Design review of a minibinder for an archaeal PadR-like regulator

The target is an archaeal transcriptional regulator of the PadR-like protein family.

Target sequence: MVELLKCTNKKGKKLGLITIYIFHTLKKKPKSGYEILSEIRQKCGNEWSPSKGTIYPLLKQLEQEQLIRIKNVGPRSKNIFELSPKGRRLLLSMCKEKKELKERFSYFRNLFADILGQEKMDIFNLILEIKETSITKSKKGEVKRILQNCLSKLKKIE

Starting binder sequence: GEREKALLEAILEYIDEIEEPAEEGEFDGEDIFEFLADFLAFVYFLFGDPEIKELLNYAQAAIEDSDNLAEIIKEVAEKLKEFAEERLEEQ

A model of the two together, with the target as the first chain:
């Protein structure tokens, strides 16, 4: 299934990308079929635009497979779709883990260290760690004060 | 110089390697964007160029208002590629 969604020919690639797009956009927030269609048309431009006759049968098929579901069911409301728990698990299974991305680019870290020297790379890696640590803390005022003090001390170095 | 040329060529190679996973959907787009944003910060750390800082700010703002991470990643990667290529031509 995942490999079929990555079909490389232009016709198959666009159909597979539409399914992947639907999963990703519903991961962000629930949306109506009209909102999804409008977004795809805007992003694809005029070269290829899906029709209602393409999108709505696809949404119905994905619902029948329990990969998406209708969140709101009212006569006055458009069908608002959301990604189901099954759909979330499928989307996650299609993606490689973040650590594999890090491993894929480990060659470049060595390359940059060879070009720049390890000391400069160590400083940048520390800056990244400070950033990652700071954004996890809830006490933003204390974080800001600590960082301002650090910056003041750094400015005094020769 | 030789070091700057090697650095710019490594930057171009890195960008090429980031674009492939973004187009193929191998990784979560948010993970790819995080890697790209960290790399923009790295390039800014190296060169201090306001153009790179503006590109990072643009990327972060565009993410908030866009549902298509792949297009944003592609646009940002192309602009960073242009930055590196222009500097290489000055060598």
């Amino acid at each position: 299934m995942v490999e079929l969604l990555k079909c490389t020919n232009k016709k198959g690639k666009k159909l597979g990308l539409i399914t992947i797009y639907i999963f990703h956009t519903l991961k962000k927030k629930p949306k109506s079929g009209y909102e999804i269609l409008s977004e795809i048309r805007q992003k694809c431009g005029n070269e290829w635009s899906p029709s209602k006759g393409t999108i709505y049968p696809l949404l119905k098929q994905l619902e029948q497979e329990q990969l998406i579901r209708i969140k709101n069911v009212g006569p006055r409301s458009k069908n608002i779709f959301e990604l189901s728990p099954k759909g979330r698990r499928l989307l996650l299974s299609m993606c490689k883990e973040k650590k594999e991305l890090k491993e894929r680019f480990s060659y470049f870290r060595n390359l940059f260290a060879d070009i720049l020297g390890q000391e400069k790379m160590d400083i940048f890696n520390l800056i990244l760690e400070i950033k990652e640590t700071s954004i996890t803390k809830s006490k933003k005022g204390e974080v800001k004060r600590i960082l301002q003090n650090c910056l003041s001390k750094l400015k005094k170095i020769e | 110089g030789e070091r700057e040329k090697a650095l710019l060529e490594a930057i171009l190679e890195y960008i090429d390697e980031i674009e492939e996973p973004a187009e193929e959907g191998e990784f979560d787009g948010e993970d790819i964007f995080e890697f790209l944003a960290d790399f923009l910060a790295f390039v800014y750390f190296l060169f201090g160029d306001p153009e790179i800082k503006e590109l990072l700010n643009y990327a972060q703002a565009a993410i908030e208002d866009s549902d298509n991470l792949a297009e944003i990643i592609k646009e940002v990667a192309e602009k960073l590629k242009e930055f590196a290529e222009e500097r290489l031509e000055e060598q």

All structures and outcomes here are computed rather than measured, with each design judged on its predicted interface.

Round 1 makes the binder mutations L7K and D38A in the starting design, which is the first baseline. The model finds the variant far less likely to bind. In the baseline, L7 on helix 1 rests against the target's F112 and L116, while D38 on helix 2 touches target L128 and forms a salt bridge with K131. The variant cannot be placed reliably, so its contacts are unknown. Burying a charged lysine among hydrophobic side chains is a plausible cause, but the two mutations are not separated. Neither is kept.

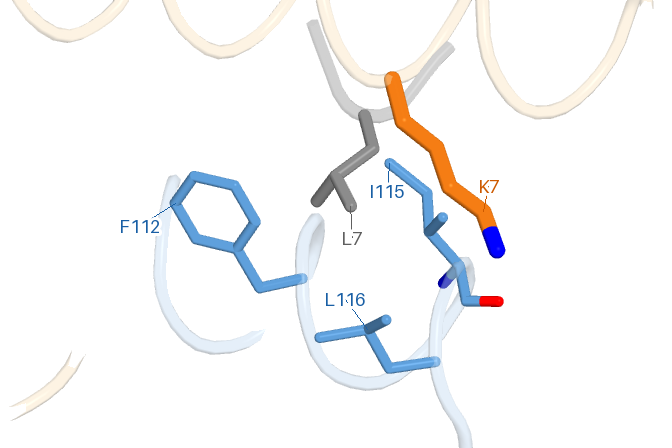
L7K beside target F112, I115 and L116, with the old side chain in gray, the new one in orange and the target's residues in blue. Only one of the repeated predictions is pictured each time, with dashes for its possible hydrogen bonds; only those that persist from model to model count as bonds in the text.

Round 2 pairs A10K with D38S, and binding becomes far less likely by the model. The binder's small A10, on helix 1, normally fits against target L111 and F112, where a long, charged side chain would probably be hard to house. Serine at 38 also cannot form the salt bridge to target K131. With no dependable structure for the variant, either mutation could be responsible, and both are dropped.

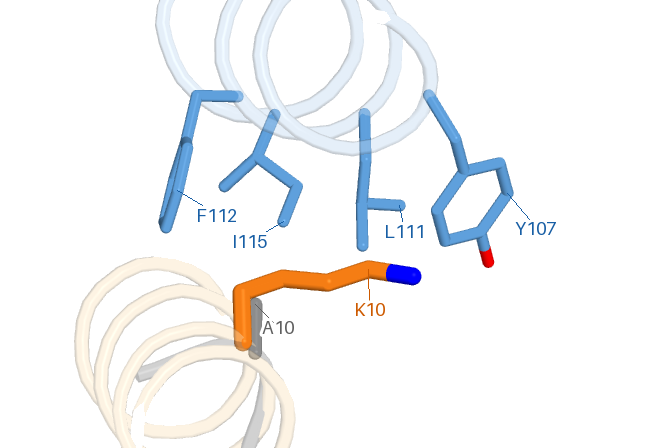
A10K among target Y107, L111, F112 and I115.

Round 3 tries D28S alone, which leaves the predicted chance of binding about the same. In the loop between the binder's first two helices, D28 forms a salt bridge with target K27, whereas serine only grazes target L92 and C95. That charge pair seems to contribute little. The baseline keeps D28.

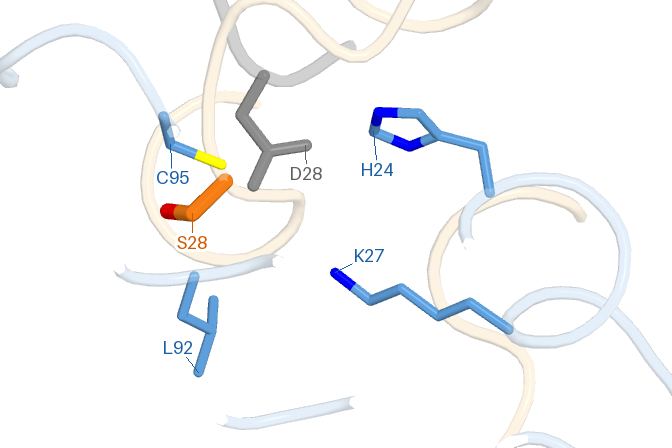
D28S with target H24, K27, L92 and C95.

Round 4 combines I18W and F39A. The result is far less likely to bind, according to the model. In the baseline, binder I18 on helix 1 lies against target F105, and binder F39 on helix 2 against target F112; the variant has no trustworthy placement. Tryptophan may crowd one part of this hydrophobic interface while alanine hollows out another, although their effects cannot be told apart. Both are discarded.

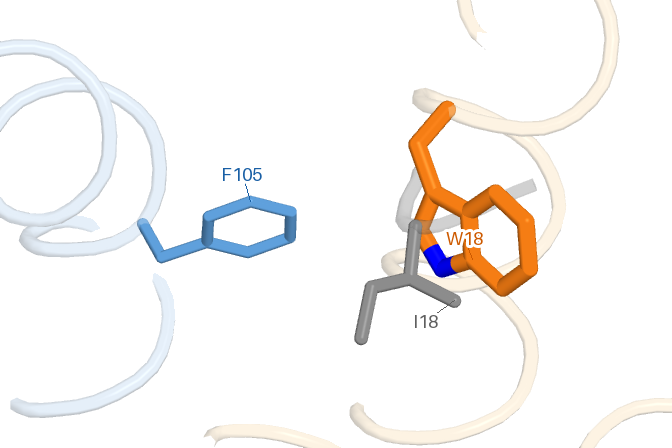
I18W next to target F105.

Round 5 introduces F42V and I63E, and the model rates binding as far less likely. The binder's F42, on helix 2, nestles among target F112, L116, M121 and F124, a span that valine is probably too short to fill. Binder I63 on helix 3 has no lasting contact with the target, but a glutamate there might disturb the binder's own fold. The predicted complex is too uncertain to decide between these explanations, and the baseline stands.

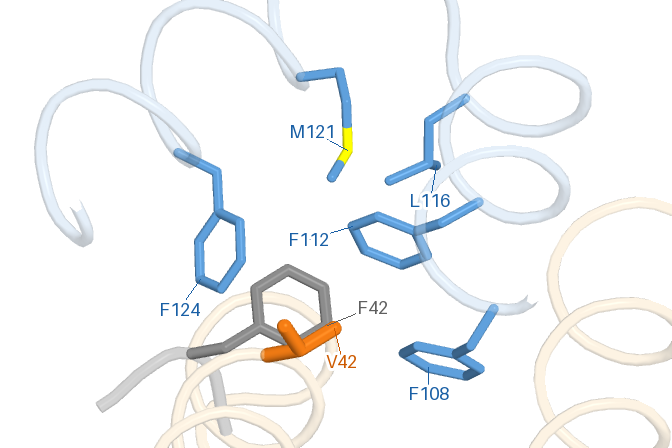
F42V with target F108, F112, L116, M121 and F124.

Round 6 makes the single mutation A6R, giving a design that the model considers more likely to bind. Alanine at this early position on helix 1 touches target I115. Arginine preserves that contact and adds a salt bridge to target D114. It appears to suit the border of a hydrophobic patch, because its hydrocarbon stem can lie on the isoleucine while its charged tip reaches the acid. A6R enters the baseline.

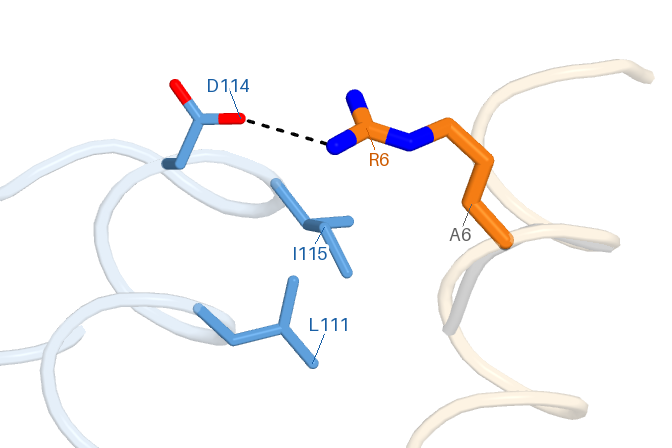
A6R beside target L111, D114 and I115.

Round 7 tests D38N, and the design is about as likely to bind as the baseline in the prediction. Asparagine stays against target L128, replaces the salt bridge to target K131 with a hydrogen bond, and removes a negative charge from near target E132. The lost attraction and the relieved repulsion may cancel. The mutation is not kept, but it suggests that losing this charge does not by itself explain rounds 1 and 2.

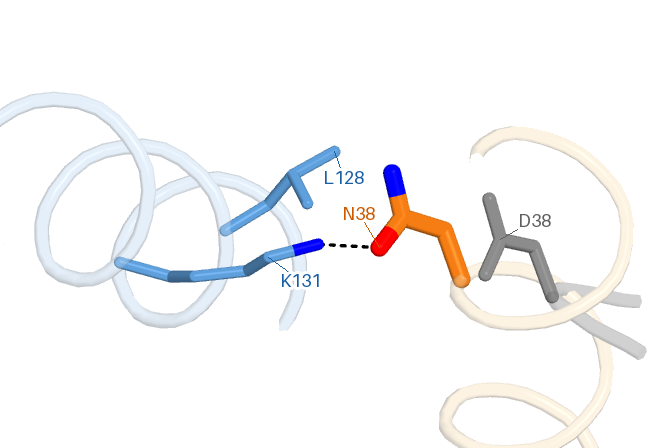
D38N with target L128 and K131.

Round 8 brings together P21V and D28S. By the model, this variant is more likely to bind. Proline at 21, late in the binder's helix 1, touches only target R104, while valine also reaches target L101 and F105. Binder D28 has no stable partner in this baseline, and serine merely brushes target L92 and C95. Nearby, target R104 trades its salt bridge with binder E26 for one with binder E24, and E26 settles against target K96. Since D28S alone makes little difference in round 3, valine is the likelier source of the gain, perhaps through broader hydrophobic contact and a more regular helix. Both mutations are carried forward.

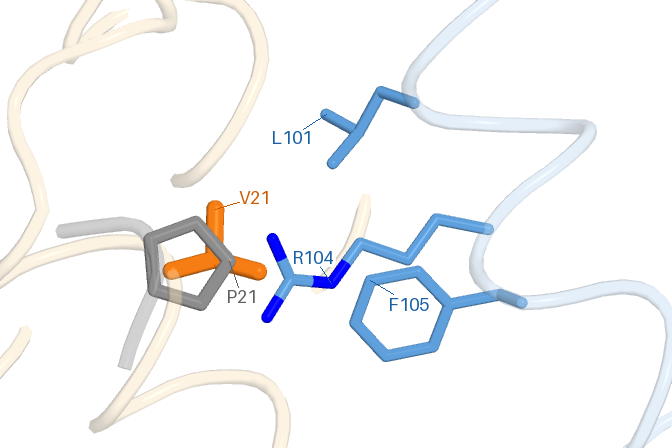
P21V with target L101, R104 and F105.

Round 9 puts E26Y into the binder's loop, with no appreciable change in the modelled likelihood of binding. Tyrosine gives up the salt bridge to target K96 but still lies against that lysine, retains the hydrogen bond between their backbones, and reaches target I20. The added packing may roughly repay the lost charge pair. The baseline retains E26.

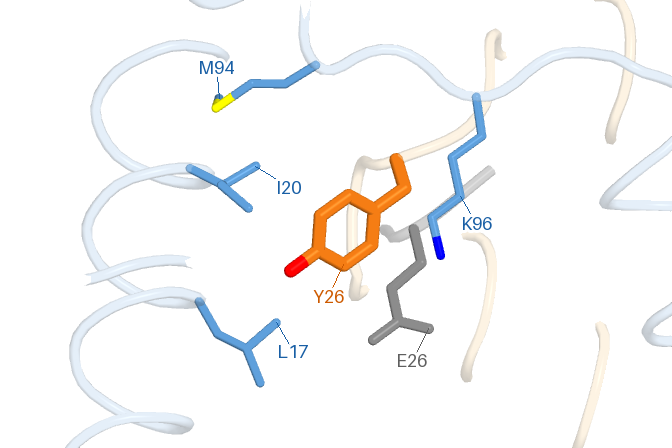
E26Y near target L17, I20, M94 and K96.

Round 10 applies E26D and E34Q, and the model sees binding as neither more nor less likely. Aspartate at 26 reproduces the glutamate's contacts with target K96. On helix 2, binder E34 has a salt bridge to target K98 but sits near the like-charged target E132. Glutamine loses both interactions and only skims target K98 and K131, while binder F35 gains contact with K98. As at position 38, the effects may offset each other. Neither mutation is adopted.

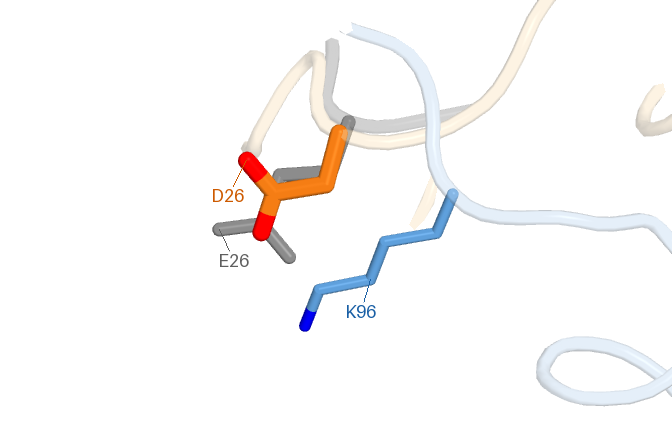
E26D beside target K96.

Round 11 combines the reversion R6A with D31F, which makes the design less likely to bind in the model. Alanine still touches target I115 but loses the salt bridge to D114. At the start of helix 2, phenylalanine extends the aspartate's contact with target K98 to M94 and E97. The binder shifts, so that its F27 and S28 engage target E97 while its E26 loses hold of target K96, backbone hydrogen bond included. Round 6 suggests that removing the arginine accounts for some of the decline, and the displaced loop may add to it. The baseline is unchanged.

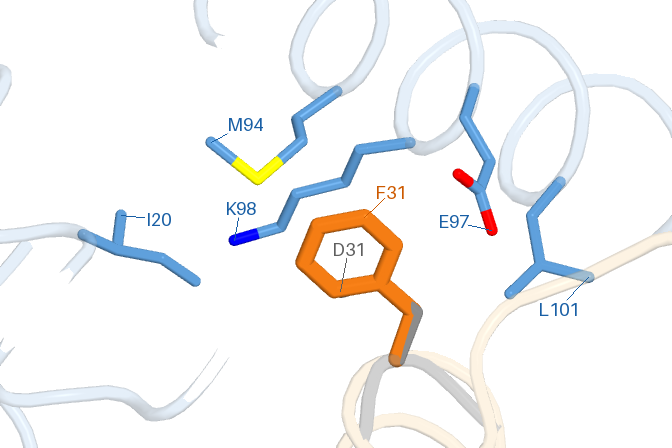
D31F with target I20, M94, E97, K98 and L101.

Round 12 reverses a charge on helix 1 with E20R. The computed likelihood of binding hardly moves. The glutamate's salt bridge to target R104 gives way to a glancing contact, and binder S28 comes to rest on target C95. That bridge appears dispensable, possibly because binder E24 also pairs with R104. E20 stays.

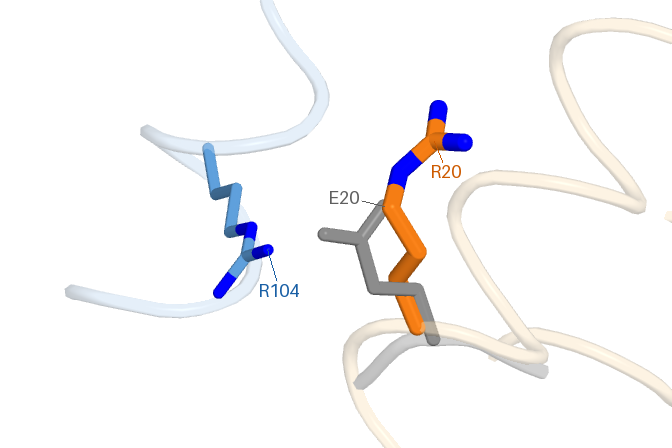
E20R next to target R104.

Round 13 shortens two side chains through E13S and I32V, and the variant is about equally likely to bind, by the model. Serine on helix 1 still meets target F108, and valine on helix 2 is as marginal a neighbor of target L101 as isoleucine is. Binder Y14 picks up a contact with target F112. Little seems to depend on the trimmed atoms, and neither mutation is retained.

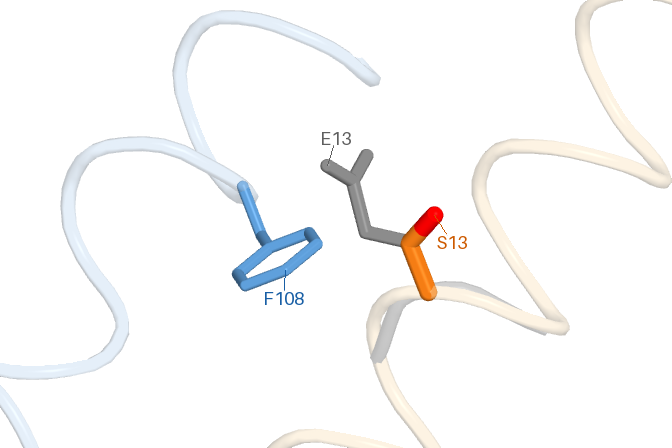
E13S beside target F108.

Round 14 joins E26Y with A41L, and the model judges binding more likely. Tyrosine again lies against target I20 and K96, keeping the backbone hydrogen bond at the cost of the salt bridge. On helix 2, leucine contacts target F124 just as alanine does, but presumably covers more of the ring. Because E26Y alone is neutral on this same baseline, the gain points to A41L, though it could require the tyrosine as well. Both pass into the baseline.

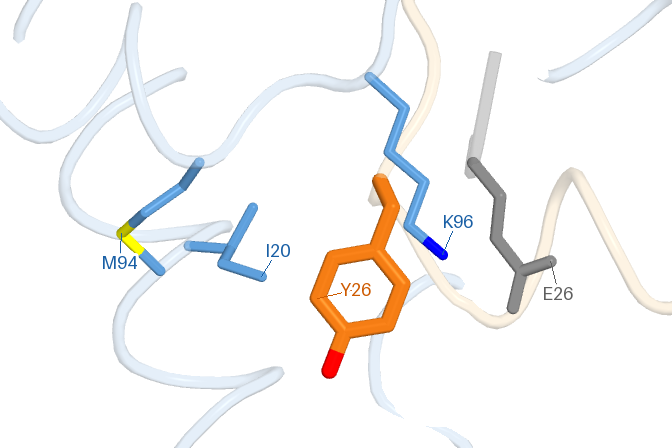
E26Y with target I20, M94 and K96.

Round 15 makes E19D and L41T, leaving the design less likely to bind according to the model. Position 19 on helix 1 has no consistent target contact with either acid. At 41, the smaller and more polar threonine scarcely reaches target F124, on which leucine rests. This fits a preference for hydrophobic bulk there, although aspartate could also weaken helix 1. Both mutations are set aside.

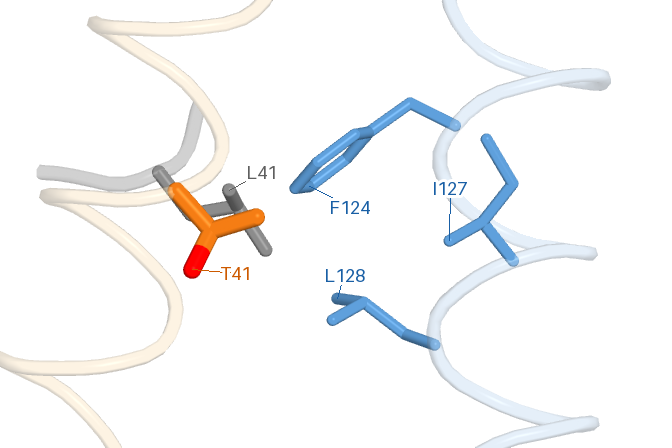
L41T near target F124, I127 and L128.

Round 16 alters helix 2 with F42N and L46Y. The prediction is that this variant is far less likely to bind. Asparagine at 42 keeps contact with target F124 but loses F112, L116 and M121, while tyrosine at 46 meets target L116 as leucine does. On helix 1, binder R3 gains target I115, and binder Y14 takes over from I11 against target F112. A small polar group in the hydrophobic center is the most plausible cause, in keeping with round 5, but neither round changes F42 alone. The baseline holds.

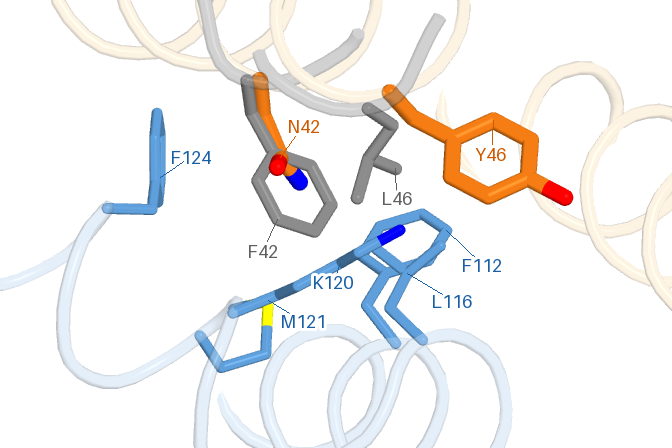
F42N and L46Y with target F112, L116, K120, M121 and F124.

Round 17 swaps aromatic residues with F42Y and F45W, and binding is less likely by the model. Tyrosine at 42 retains target F112, M121 and F124 but loses L116. Tryptophan at 45 lies along target K120, I123, F124 and I127, just as phenylalanine does. A buried hydroxyl or an oversized ring might fit poorly, but such similar contacts do not settle the cause. Both phenylalanines remain.

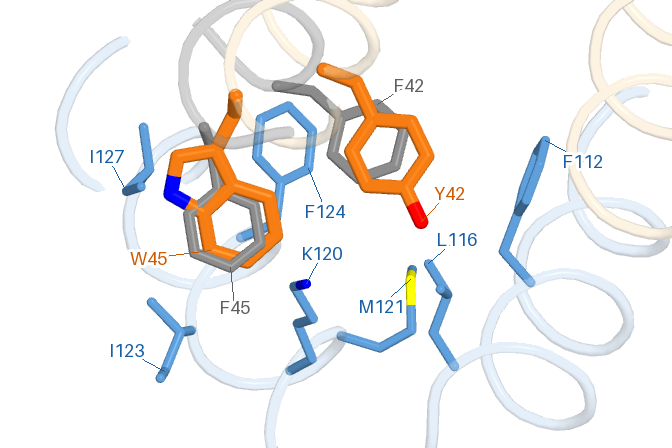
F42Y and F45W among target F112, L116, K120, M121, I123, F124 and I127.

Round 18 couples F45T with N68E, producing a design the model rates less likely to bind. Threonine loses the phenylalanine's contacts with target K120, I123 and I127 and only grazes F124. Binder L41 also comes away from F124, although binder L7 gains target I115. In a later binder loop, N68 has only a faint contact with target K43, and glutamate has no steady one. The lost aromatic packing is the more probable explanation. Neither mutation is kept.

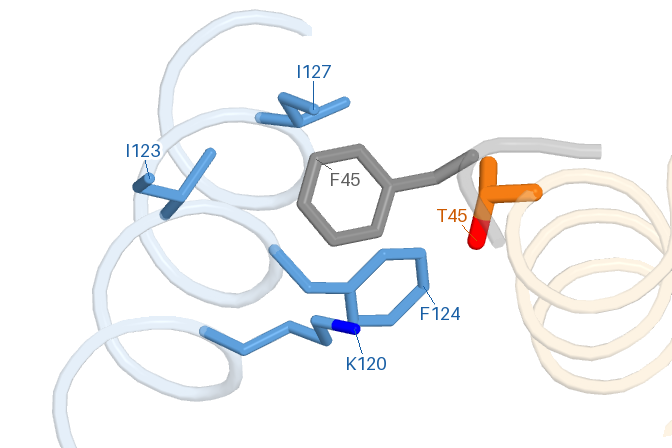
F45T with target K120, I123, F124 and I127.

The best design overall is the baseline from round 14, carrying A6R, P21V, E26Y, D28S and A41L. By the model it is far more likely to bind than the starting design, and its interface is predicted with confidence.

Final binder sequence: GEREKRLLEAILEYIDEIEEVAEEGYFSGEDIFEFLADFLLFVYFLFGDPEIKELLNYAQAAIEDSDNLAEIIKEVAEKLKEFAEERLEEQ

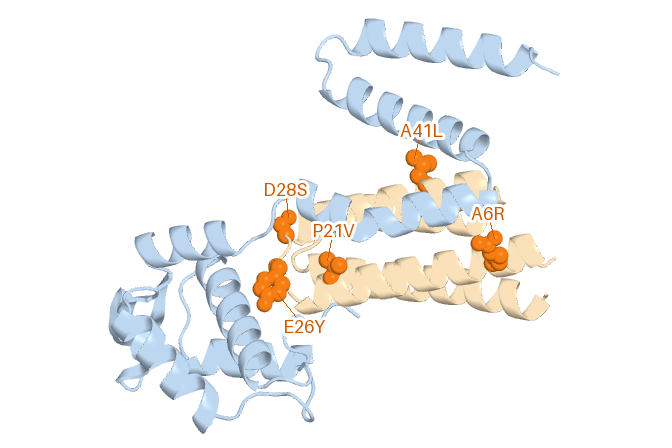
The whole final complex, with the target in pale blue, the binder in pale orange and the side chains that differ from the start as orange spheres.

The predictions favor a binder that covers the target's hydrophobic helical surface, from L101 to L128, with two closely fitting helices. On binder helix 1, that means nonpolar L7, I11 and I18, a small A10, and an aromatic Y14 against target F105 and F108. Valine appears preferable to proline at 21, and arginine at 6 suits the edge formed by target D114 and I115. On binder helix 2, phenylalanines at 35, 39, 42 and 45 carry much of the modelled contact, supported by leucines at 41 and 46. Most of these preferences are inferred from paired mutations or from contacts alone; only the gain from A6R comes from a single mutation.

In the binder's loop, position 26 accepts glutamate, aspartate or tyrosine, each able to keep the backbone hydrogen bond to target K96. The acidic residues at binder positions 20, 28, 34 and 38 can each give up a salt bridge at little predicted cost. The predictions argue against designs that put lysine into the hydrophobic contacts at 7 or 10, enlarge 18 while shrinking 39, or place small polar residues at 41, 42 or 45. Even exchanging the phenylalanines at 42 and 45 together for other aromatics lowers the modelled likelihood of binding.